The target is a sensor histidine kinase from Clostridioides difficile.

Target sequence: MSKLEYNMQTLNCDKIRVSAFLRELISEFINNNLDNDFYVELDILNEDIIIDADKKLLKRAISNLIQNSITHNQQGCNIRVTSKSDLDFCYIIVEDDGKGMSQERINSLLKSQNGLSEAYAKGQNHGLGILIVSGIINAHRGKLDITSIDSQGLKTILKLPLIK

Starting binder sequence: MLTKEQRFERNTRRALRRARAEIEELGLPPTFVTLFRPNGSGASFLLNRDGSIQAEEFPPGQPPTLEELAALPPVPIDIDAPDN

Modelled complex:
């Protein structure tokens, strides 16, 4: 995929109530992935969050994060999806209690946000799902961050502008 | 080794204890928490600032809205029960 294709992708944005969007997305995801040993928790700290986003792309981004947690923790895991906001931004946070990710790999993925083709050339693929998510979030003028604390799971934070 | 239902119940108590602590520490408004089983069924909870909880179990694909949950009377839930 070329950098131009990501940057020139037409967003089909609409107003999205994040709470309803996440509830629907998680229900659909689980229904399409039955008989897995994972448990999902959805925590809505602010019911009134509304963002301007392409619903289809945002669904793809968040589904990729959930799938990534399952793929890396095939023995089963607990996944928590949280939505909250401050004055300017919505935060959608996907975290698992699985094996986590080394700081070296996190740093490599975060560095690759600035050079997608570089990560692709090295990768034979670990982290490609995260780079797709990063592209979607960047197209929405947001930011992606990843942390892993004490090898006790992975936390991915999507920061998106609120409608103002 | 916990059964699947025991894991769901433990996860529920942990989620509700976390939400209660955050409401108390940060003064948050009521928190809406939904727990899904692997089969897509689950339970939704509205944790109020006074510690009362409205709750509803749902079949796969049918989690309640906040409005629907807020209309229910509070229910007793022992969120301090041991995790076993």
């Amino acid at each position: 995929m070329s950098k131009l294709e990501y940057n020139m992708q037409t967003l089909n944005c609409d107003k999205i109530r994040v709470s309803a969007f996440l509830r629907e997305l998680i229900s659909e995801f689980i229904n399409n992935n039955l008989d897995n040993d994972f448990y999902v928790e959805l925590d809505i700290l602010n019911e009134d969050i509304i963002i301007d986003a392409d619903k289809k792309l945002l669904k793809r981004a968040i589904s990729n994060l959930i799938q990534n947690s399952i793929t890396h923790n095939q023995q089963g895991c607990n996944i928590r999806v949280t939505s909250k906001s401050d004055l300017d931004f919505c935060y959608i946070i996907v975290e698992d209690d699985g094996k986590g990710m080394s700081q070296e790999r996190i740093n490599s993925l975060l560095k690759s946000q600035n050079g997608l083709s570089e990560a692709y050339a090295k990768g034979q693929n670990h982290g490609l799902g995260i780079l797709i998510v990063s592209g979607i979030i960047n197209a929405h003028r947001g930011k992606l961050d990843i942390t892993s604390i004490d090898s006790q799971g992975l936390k991915t934070i999507l920061k998106l502008p609120l409608i103002k | 080794m916990l059964t699947k239902e025991q894991r769901f119940e433990r996860n529920t108590r942990r989620a509700l204890r976390r939400a209660r602590a955050e409401i108390e520490e940060l003064g948050l408004p009521p928190t809406f928490v939904t727990l899904f089983r692997p089969n897509g069924s689950g339970a939704s909870f509205l944790l109020n600032r006074d510690g009362s909880i409205q709750a509803e179990e749902f079949p796969p694909g049918q989690p309640p809205t906040l409005e629907e949950l807020a209309a229910l009377p509070p229910v007793p839930i022992d969120i301090d029960a041991p995790d076993n």

All structures and binding effects described here are computed predictions, not measurements.

## Trial 1: R18D

Q: Binder Arg18, in the first helix, forms salt bridges with target Glu41 and Asp43 while resting against the like-charged Arg80. What happens when R18D reverses its charge?

A: The variant is predicted to bind more weakly. Asp18 pairs with target Arg80 but gives up the bridges to the acids, which probably matter more. The starting design remains the incumbent, the best so far.

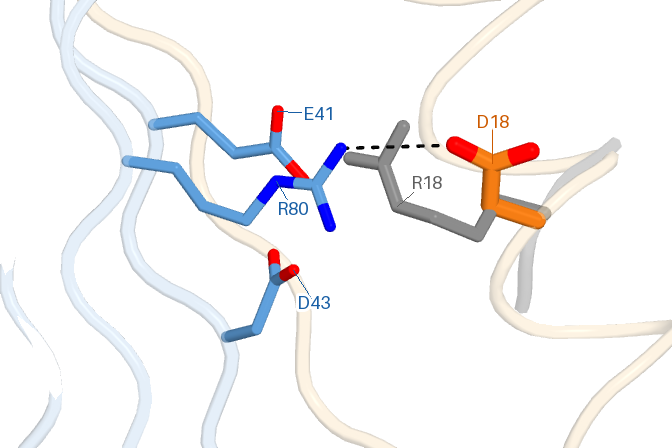
R18D beside target Glu41, Asp43 and Arg80, with the old side chain gray, the new one orange and target residues blue. Dashes in these pictures mark polar contacts in a single prediction; the text goes by what most predictions agree on, which may be fewer bonds.

## Trial 2: R10S/L28F

Q: Binder Arg10, in the first helix, only grazes target Asn78, and the loop residue Leu28 rests on target Leu45. How does R10S/L28F fare?

A: It is less likely to bind, by the model, and is dropped. Neither new residue holds a steady contact. Binder Arg7 also loses its salt bridge to target Asp37, and binder Phe8 leaves target Tyr39. Lost packing on Leu45 may contribute, but the edits cannot be separated.

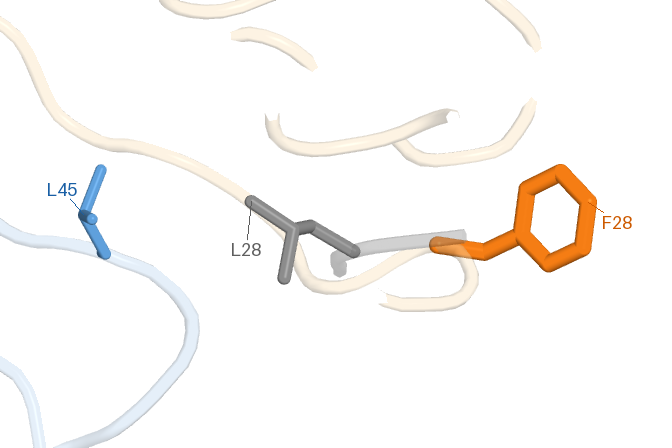
L28F and target Leu45.

## Trial 3: F32M/P38L

Q: In the binder's first strand, Phe32 packs against target Ile44 and shares backbone hydrogen bonding with it. Binder Pro38, in the following loop, lies on target Tyr39. What does F32M/P38L do?

A: The pair is predicted to be severely damaging and is discarded. No reliable bound structure emerges. Replacing the rigid proline might loosen the loop, though either edit could be responsible.

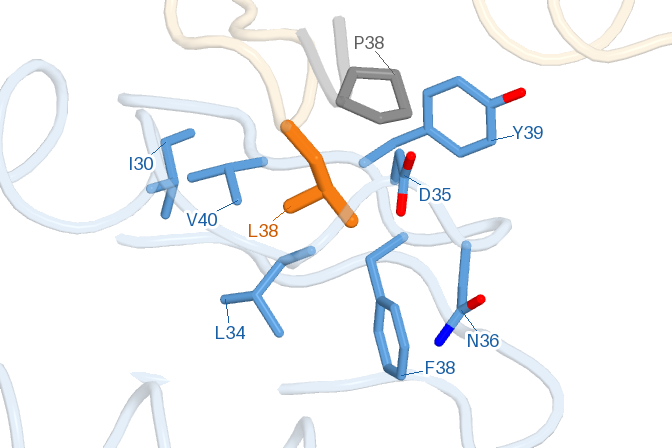
P38L near target Asn36, Phe38 and Tyr39.

## Trial 4: L35N

Q: Binder Leu35, in the first strand, lies against target Glu41. How does the polar replacement L35N compare?

A: It is predicted to bind more weakly, so the incumbent stays. Asn35 still packs on Glu41, leaving no clear local explanation. Farther away, binder Arg7 and Phe8 again lose their contacts with target Asp37 and Tyr39.

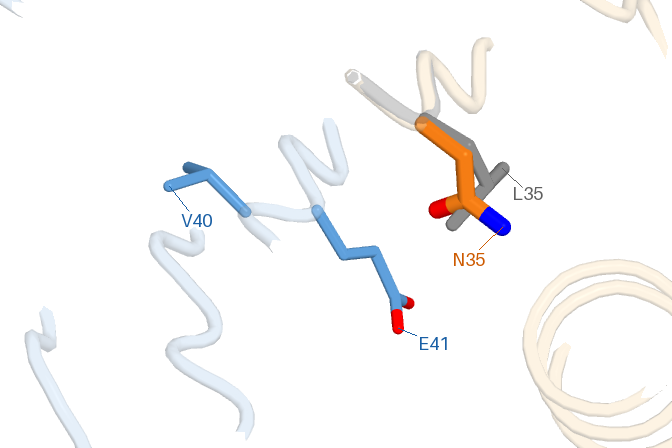
L35N beside target Val40 and Glu41.

## Trial 5: A15G/F36L

Q: Binder Ala15, in the first helix, sits against target Glu41. The binder's strand residue Phe36 packs on target Ile26, Ser27, Ile30 and Val40, and its backbone hydrogen-bonds to Val40. What follows from shrinking both with A15G/F36L?

A: The design is far less likely to bind, by the model, and is set aside. Its position on the target is uncertain. Leucine may underfill the largely hydrophobic patch, and glycine may weaken the helix, but neither is tested alone.

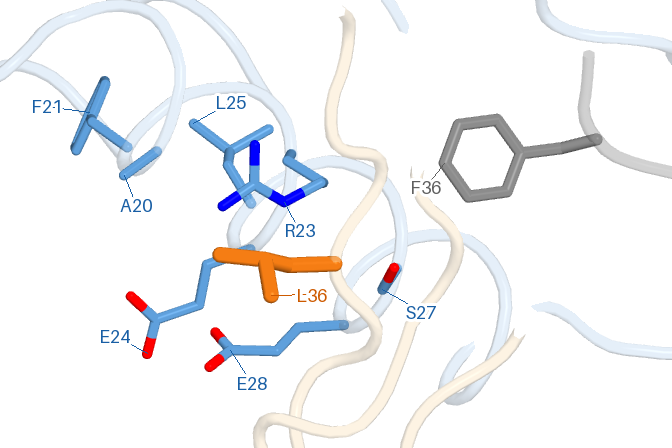
F36L laid onto the incumbent's pose, near target Arg23, Glu24 and Ser27.

## Trial 6: F45H

Q: Binder Phe45, in the second strand, has no lasting contact with the target. Does F45H make a difference?

A: Yes, it is predicted to be advantageous, and the variant becomes the incumbent. His45 makes no steady target contact either, so the interface does not explain the gain. The contacts of binder Arg7 with target Asp37 and binder Phe8 with target Tyr39 disappear here too, suggesting that they are dispensable.

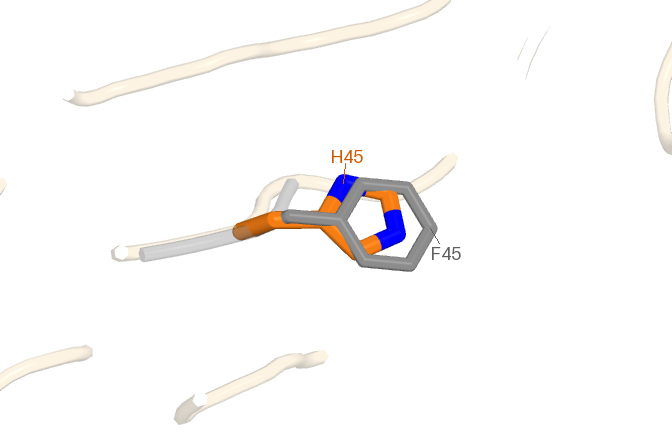
F45H, with no target residue close enough to draw.

## Trial 7: K4V/P38R

Q: Binder Lys4, early in the first helix, makes a backbone hydrogen bond to target Tyr39. Binder Pro38 now rests on target Asn36 as well as Tyr39. What is the effect of K4V/P38R?

A: Predicted binding is much weaker, and the incumbent stands. The model cannot place the variant with confidence. As in trial 3, the loop may miss its compact proline, but valine is also a poor helix former and could share the blame.

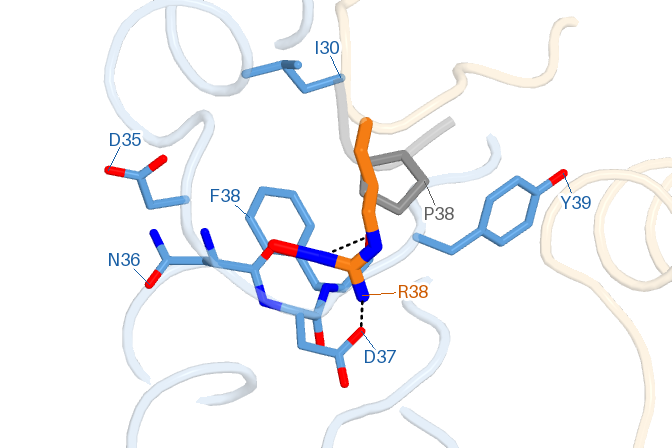
P38R near target Asn36, Asp37 and Tyr39.

## Trial 8: N11D/N39Y

Q: Binder Asn11, in the first helix, hydrogen-bonds to target Asn78, while the loop residue Asn39 brushes target Ile30 and Asn31. How does N11D/N39Y turn out?

A: It is predicted to be highly damaging and is not kept. There is no dependable complex to inspect. Aspartate removes a side-chain hydrogen-bond donor and adds charge near an acidic surface, while tyrosine might crowd the loop. Either could account for the result.

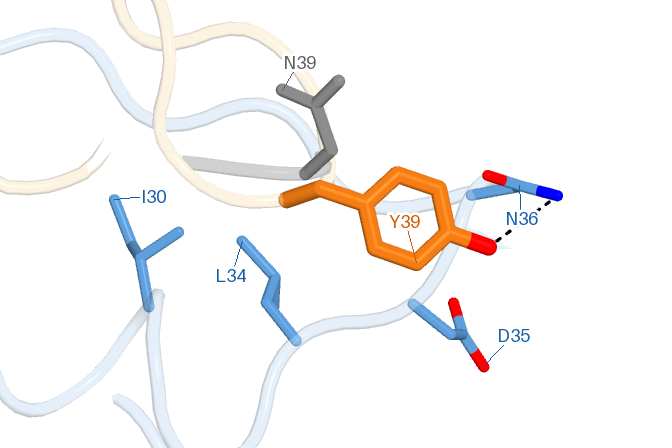
N39Y near target Ile30, Leu34, Asp35 and Asn36.

## Trial 9: F32N/L35N

Q: Binder Phe32 now packs on target Arg23 and Ile44, with its backbone still bonded to Ile44, and binder Leu35 lies on target Glu41. What happens when F32N/L35N makes both strand positions polar?

A: The variant is predicted to bind more tightly and takes over as incumbent. Asn32 keeps the backbone pairing and hydrogen-bonds to Arg23, while Asn35 only skims target Val40 and Glu41. Since L35N alone was unfavorable, F32N is a tempting explanation, but it is not tested alone and the background now includes F45H.

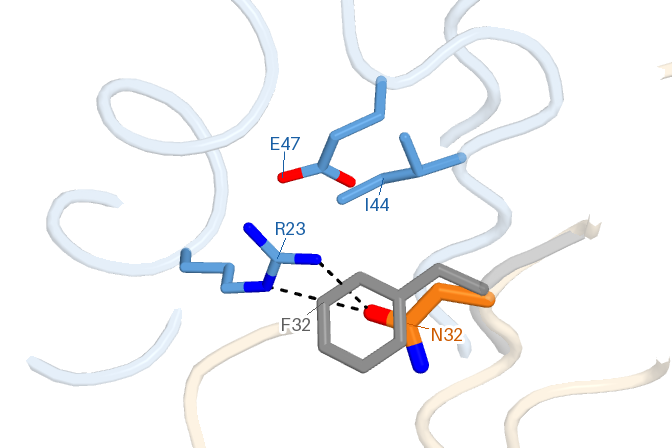
F32N among target Arg23, Ile44 and Glu47.

## Trial 10: P30N/T31I

Q: At the start of the binder's first strand, Pro30 lightly touches target Leu45 and Thr31 packs against it. What comes of P30N/T31I?

A: The result is more likely to bind, by the model, and both edits join the incumbent. Asn30 remains marginal, Ile31 packs on Leu45, and binder Gln62 gains contact with target Glu24. Isoleucine plausibly offers leucine a more hydrophobic partner, and removing proline may ease the strand, so the credit belongs to the pair.

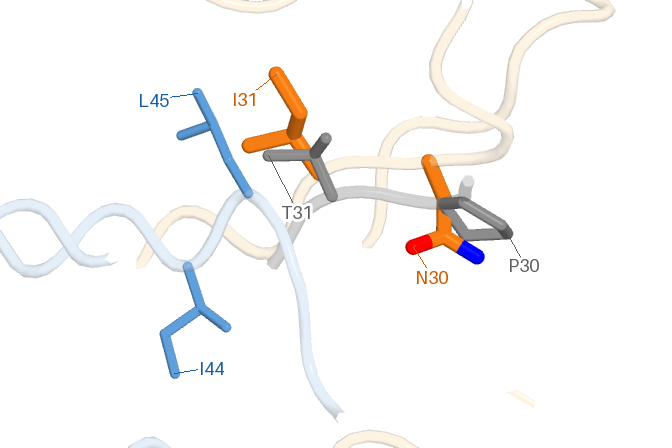
T31I and P30N beside target Ile44 and Leu45.

## Trial 11: L26E

Q: Binder Leu26, at the end of the first helix, makes only glancing contact with target Leu45. How does the acidic edit L26E fare?

A: It is predicted to be tolerated, with no clear gain, so Leu26 stays. Glu26 has no steady target contact, and the leucine's light touch apparently contributes little.

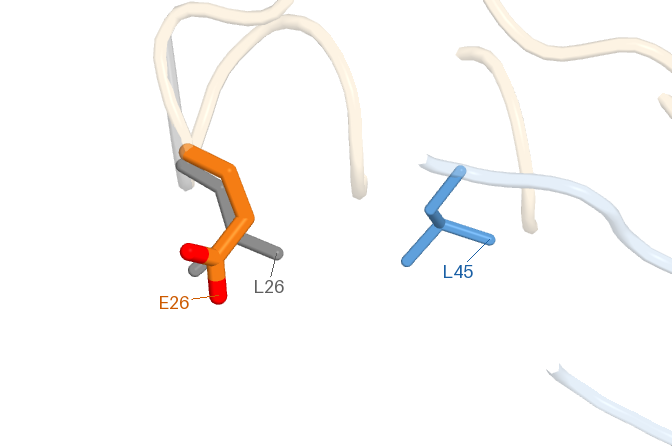
L26E and target Leu45.

## Trial 12: N32L

Q: Binder Asn32 hydrogen-bonds to target Arg23 and pairs with the backbone of target Ile44. What does the similarly sized, nonpolar N32L do?

A: Predicted binding is about the same, and the incumbent keeps Asn32. Leu32 loses the Arg23 bond but packs on Ile44 and preserves the backbone pairing. The bond to Arg23 therefore seems replaceable, with packing perhaps making up the difference.

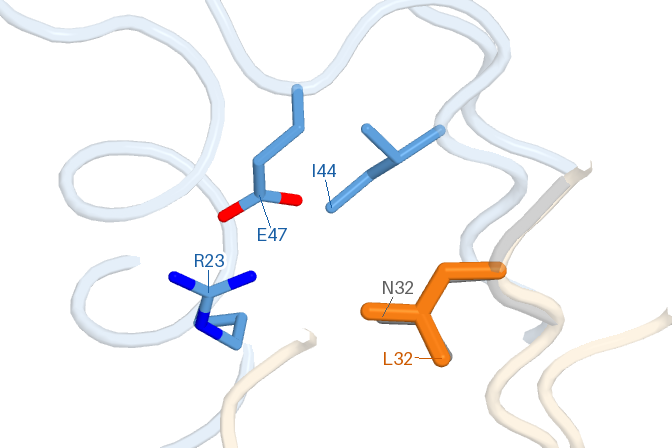
N32L among target Arg23, Ile44 and Glu47.

## Trial 13: P63E

Q: Binder Pro63, in the loop before the second helix, leans on target Arg23. Does P63E change the picture?

A: The variant is about as likely to bind, by the model, and is not adopted. Glu63 hydrogen-bonds to target Ser27 rather than forming a salt bridge with Arg23. Binder Val33 and Asn35 settle onto target Glu41, while binder Gln62 leaves target Glu24. These changes may roughly cancel.

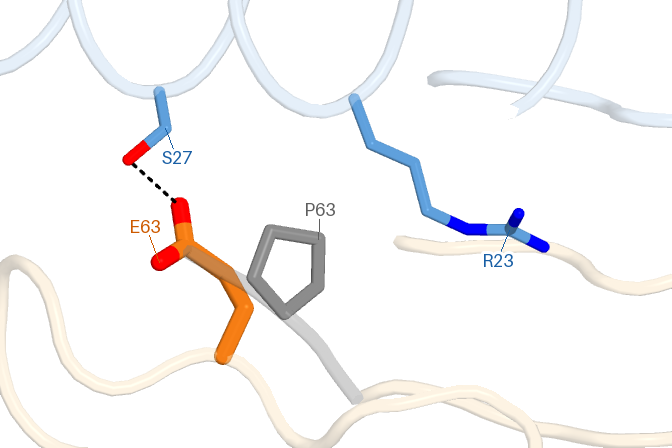
P63E beside target Arg23 and Ser27.

## Trial 14: A15E/P64Y

Q: Binder Ala15 packs against target Glu41, and the binder's loop residue Pro64 makes a backbone hydrogen bond to target Arg23. How does A15E/P64Y compare?

A: It is predicted to bind far more weakly and is rejected. No trustworthy pose is found. Glu15 would put bulk and negative charge next to Glu41, while tyrosine could reshape the loop. Their separate effects are unknown.

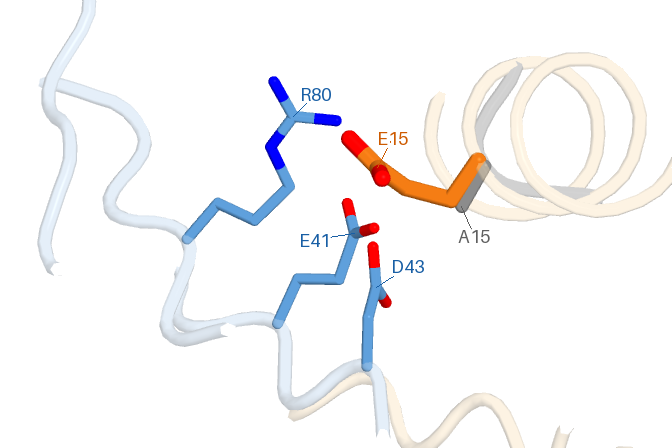
A15E laid onto the incumbent's pose, near target Glu41, Asp43 and Arg80.

## Trial 15: I31P

Q: Binder Ile31 packs on target Leu45, just ahead of the backbone pairing with target Ile44. What is the effect of I31P?

A: The edit is predicted to be very damaging, so Ile31 stays. Pro31 still touches Leu45, and binder Glu22, Val33 and Asn35 gain packing on target Leu45, Asp43 and Glu41, respectively. However, binder Arg18 loses its bridge to Asp43, and binder Gln62 and Pro63 leave target Glu24 and Arg23. Proline, with its constrained backbone, probably distorts the strand and shifts the interface.

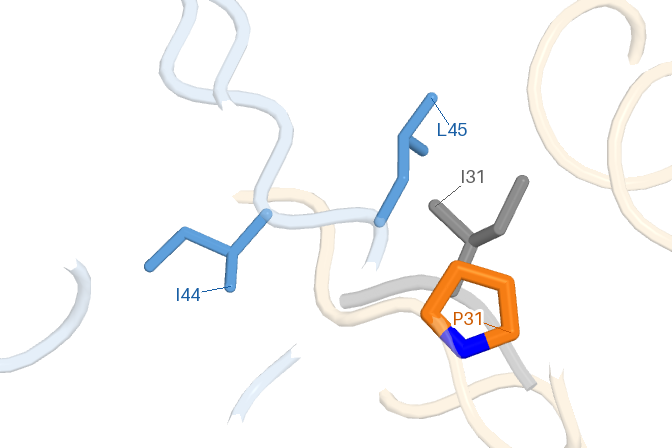
I31P beside target Ile44 and Leu45.

## Trial 16: N35K

Q: Binder Asn35 sits just within reach of target Val40 and Glu41. What does the positive charge of N35K bring?

A: It is predicted to be tolerated but no better, leaving the incumbent in place. Lys35 packs on Glu41 without forming a salt bridge. Binder Val33 gains contact with Glu41, and binder Phe8 with target Tyr39. Meanwhile binder Lys4 and Arg7 lose their hold on Tyr39, and Arg7 its bond to target Asn78, perhaps offsetting those gains.

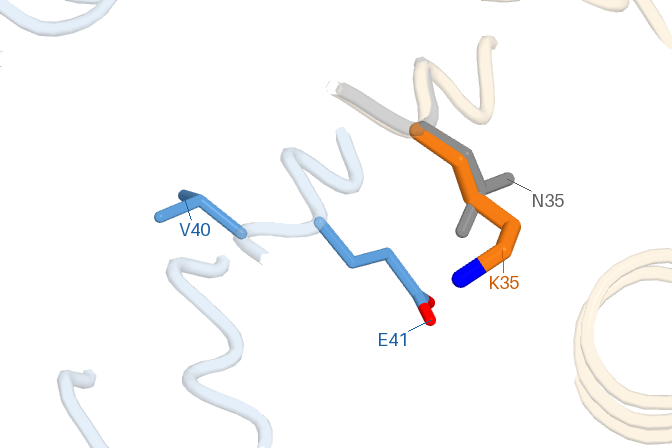
N35K beside target Val40 and Glu41.

## Trial 17: Q62H

Q: Binder Gln62, in the loop before the second helix, rests against target Glu24. How does Q62H fare?

A: Predicted binding is essentially unchanged, and Gln62 is retained. His62 finds no steady partner, and binder Pro63 comes away from target Arg23. This loop's side-chain packing seems to add little.

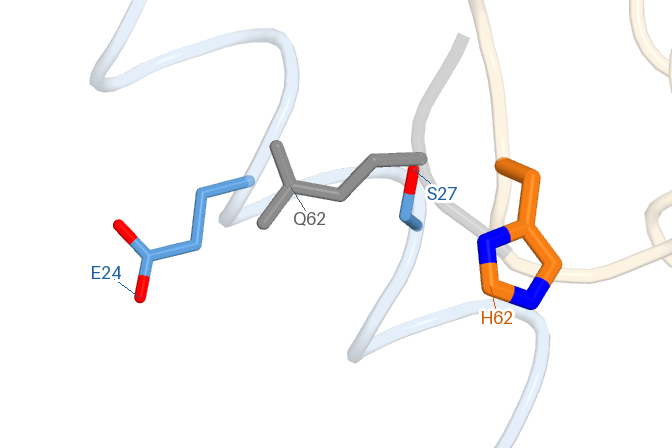
Q62H near target Glu24 and Ser27.

## Trial 18: R18L/N32A

Q: Binder Arg18 bridges target Glu41 and Asp43 beside Arg80, and binder Asn32 bonds to target Arg23 and the Ile44 backbone. What happens with R18L/N32A?

A: The variant is much less likely to bind, by the model, and is dropped. Its bound arrangement is unresolved. Leucine cannot form salt bridges, a loss that would fit trial 1, but alanine's small side chain may also cost something at position 32.

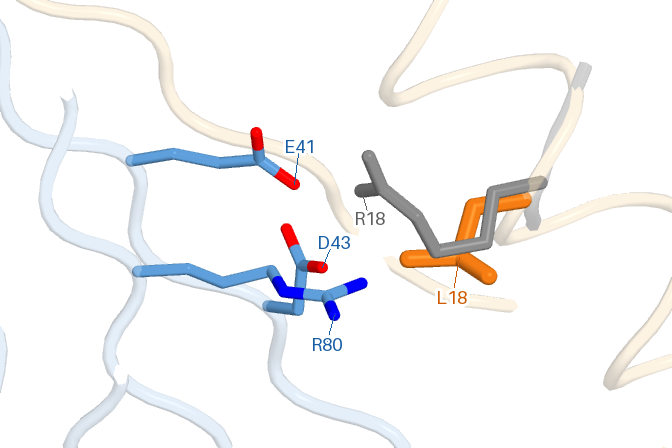
R18L laid onto the incumbent's pose, near target Glu41, Asp43 and Arg80.

## What the predictions favor

The best design is the incumbent from trial 10, carrying P30N/T31I/F32N/L35N/F45H. It is predicted to bind much more tightly than the starting design, with a confidently modelled interface.

Final binder sequence: MLTKEQRFERNTRRALRRARAEIEELGLPNINVTNFRPNGSGASHLLNRDGSIQAEEFPPGQPPTLEELAALPPVPIDIDAPDN

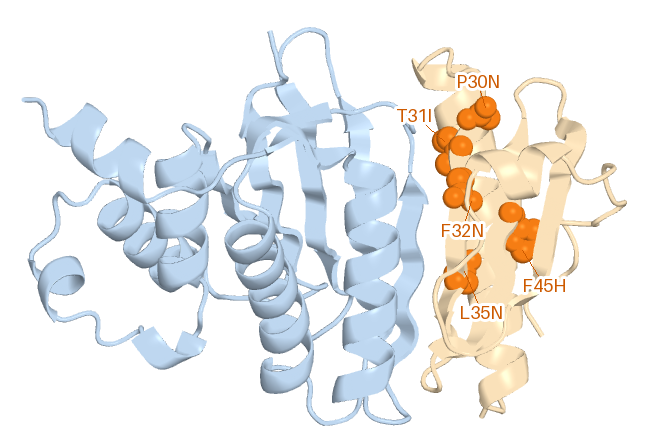
The final complex, with the target pale blue, the binder pale orange and side chains that differ from the start shown as orange spheres.

The predictions favor a binder strand whose backbone, at positions 32, 34 and 36, pairs with target Ile44, Leu42 and Val40. Hydrophobic side chains flank this pairing: binder Leu28 and Ile31 cover target Leu45, and Phe36 lies on target Ile26, Ile30 and Val40. Position 32 accepts either asparagine or leucine.

On the binder's first helix, they favor a positive Arg18 facing target Glu41 and Asp43, despite nearby Arg80. The best design also keeps a small Ala15 against Glu41, a neutral Asn11 bonded to target Asn78, and a compact loop Pro38 on target Tyr39. Support for these, and for Leu28 and Phe36, comes only from paired edits.

Binder positions 26, 62 and 63 look more forgiving, and position 35 takes lysine as readily as asparagine. The clearest things to avoid are proline at binder position 31 and a negative charge at position 18.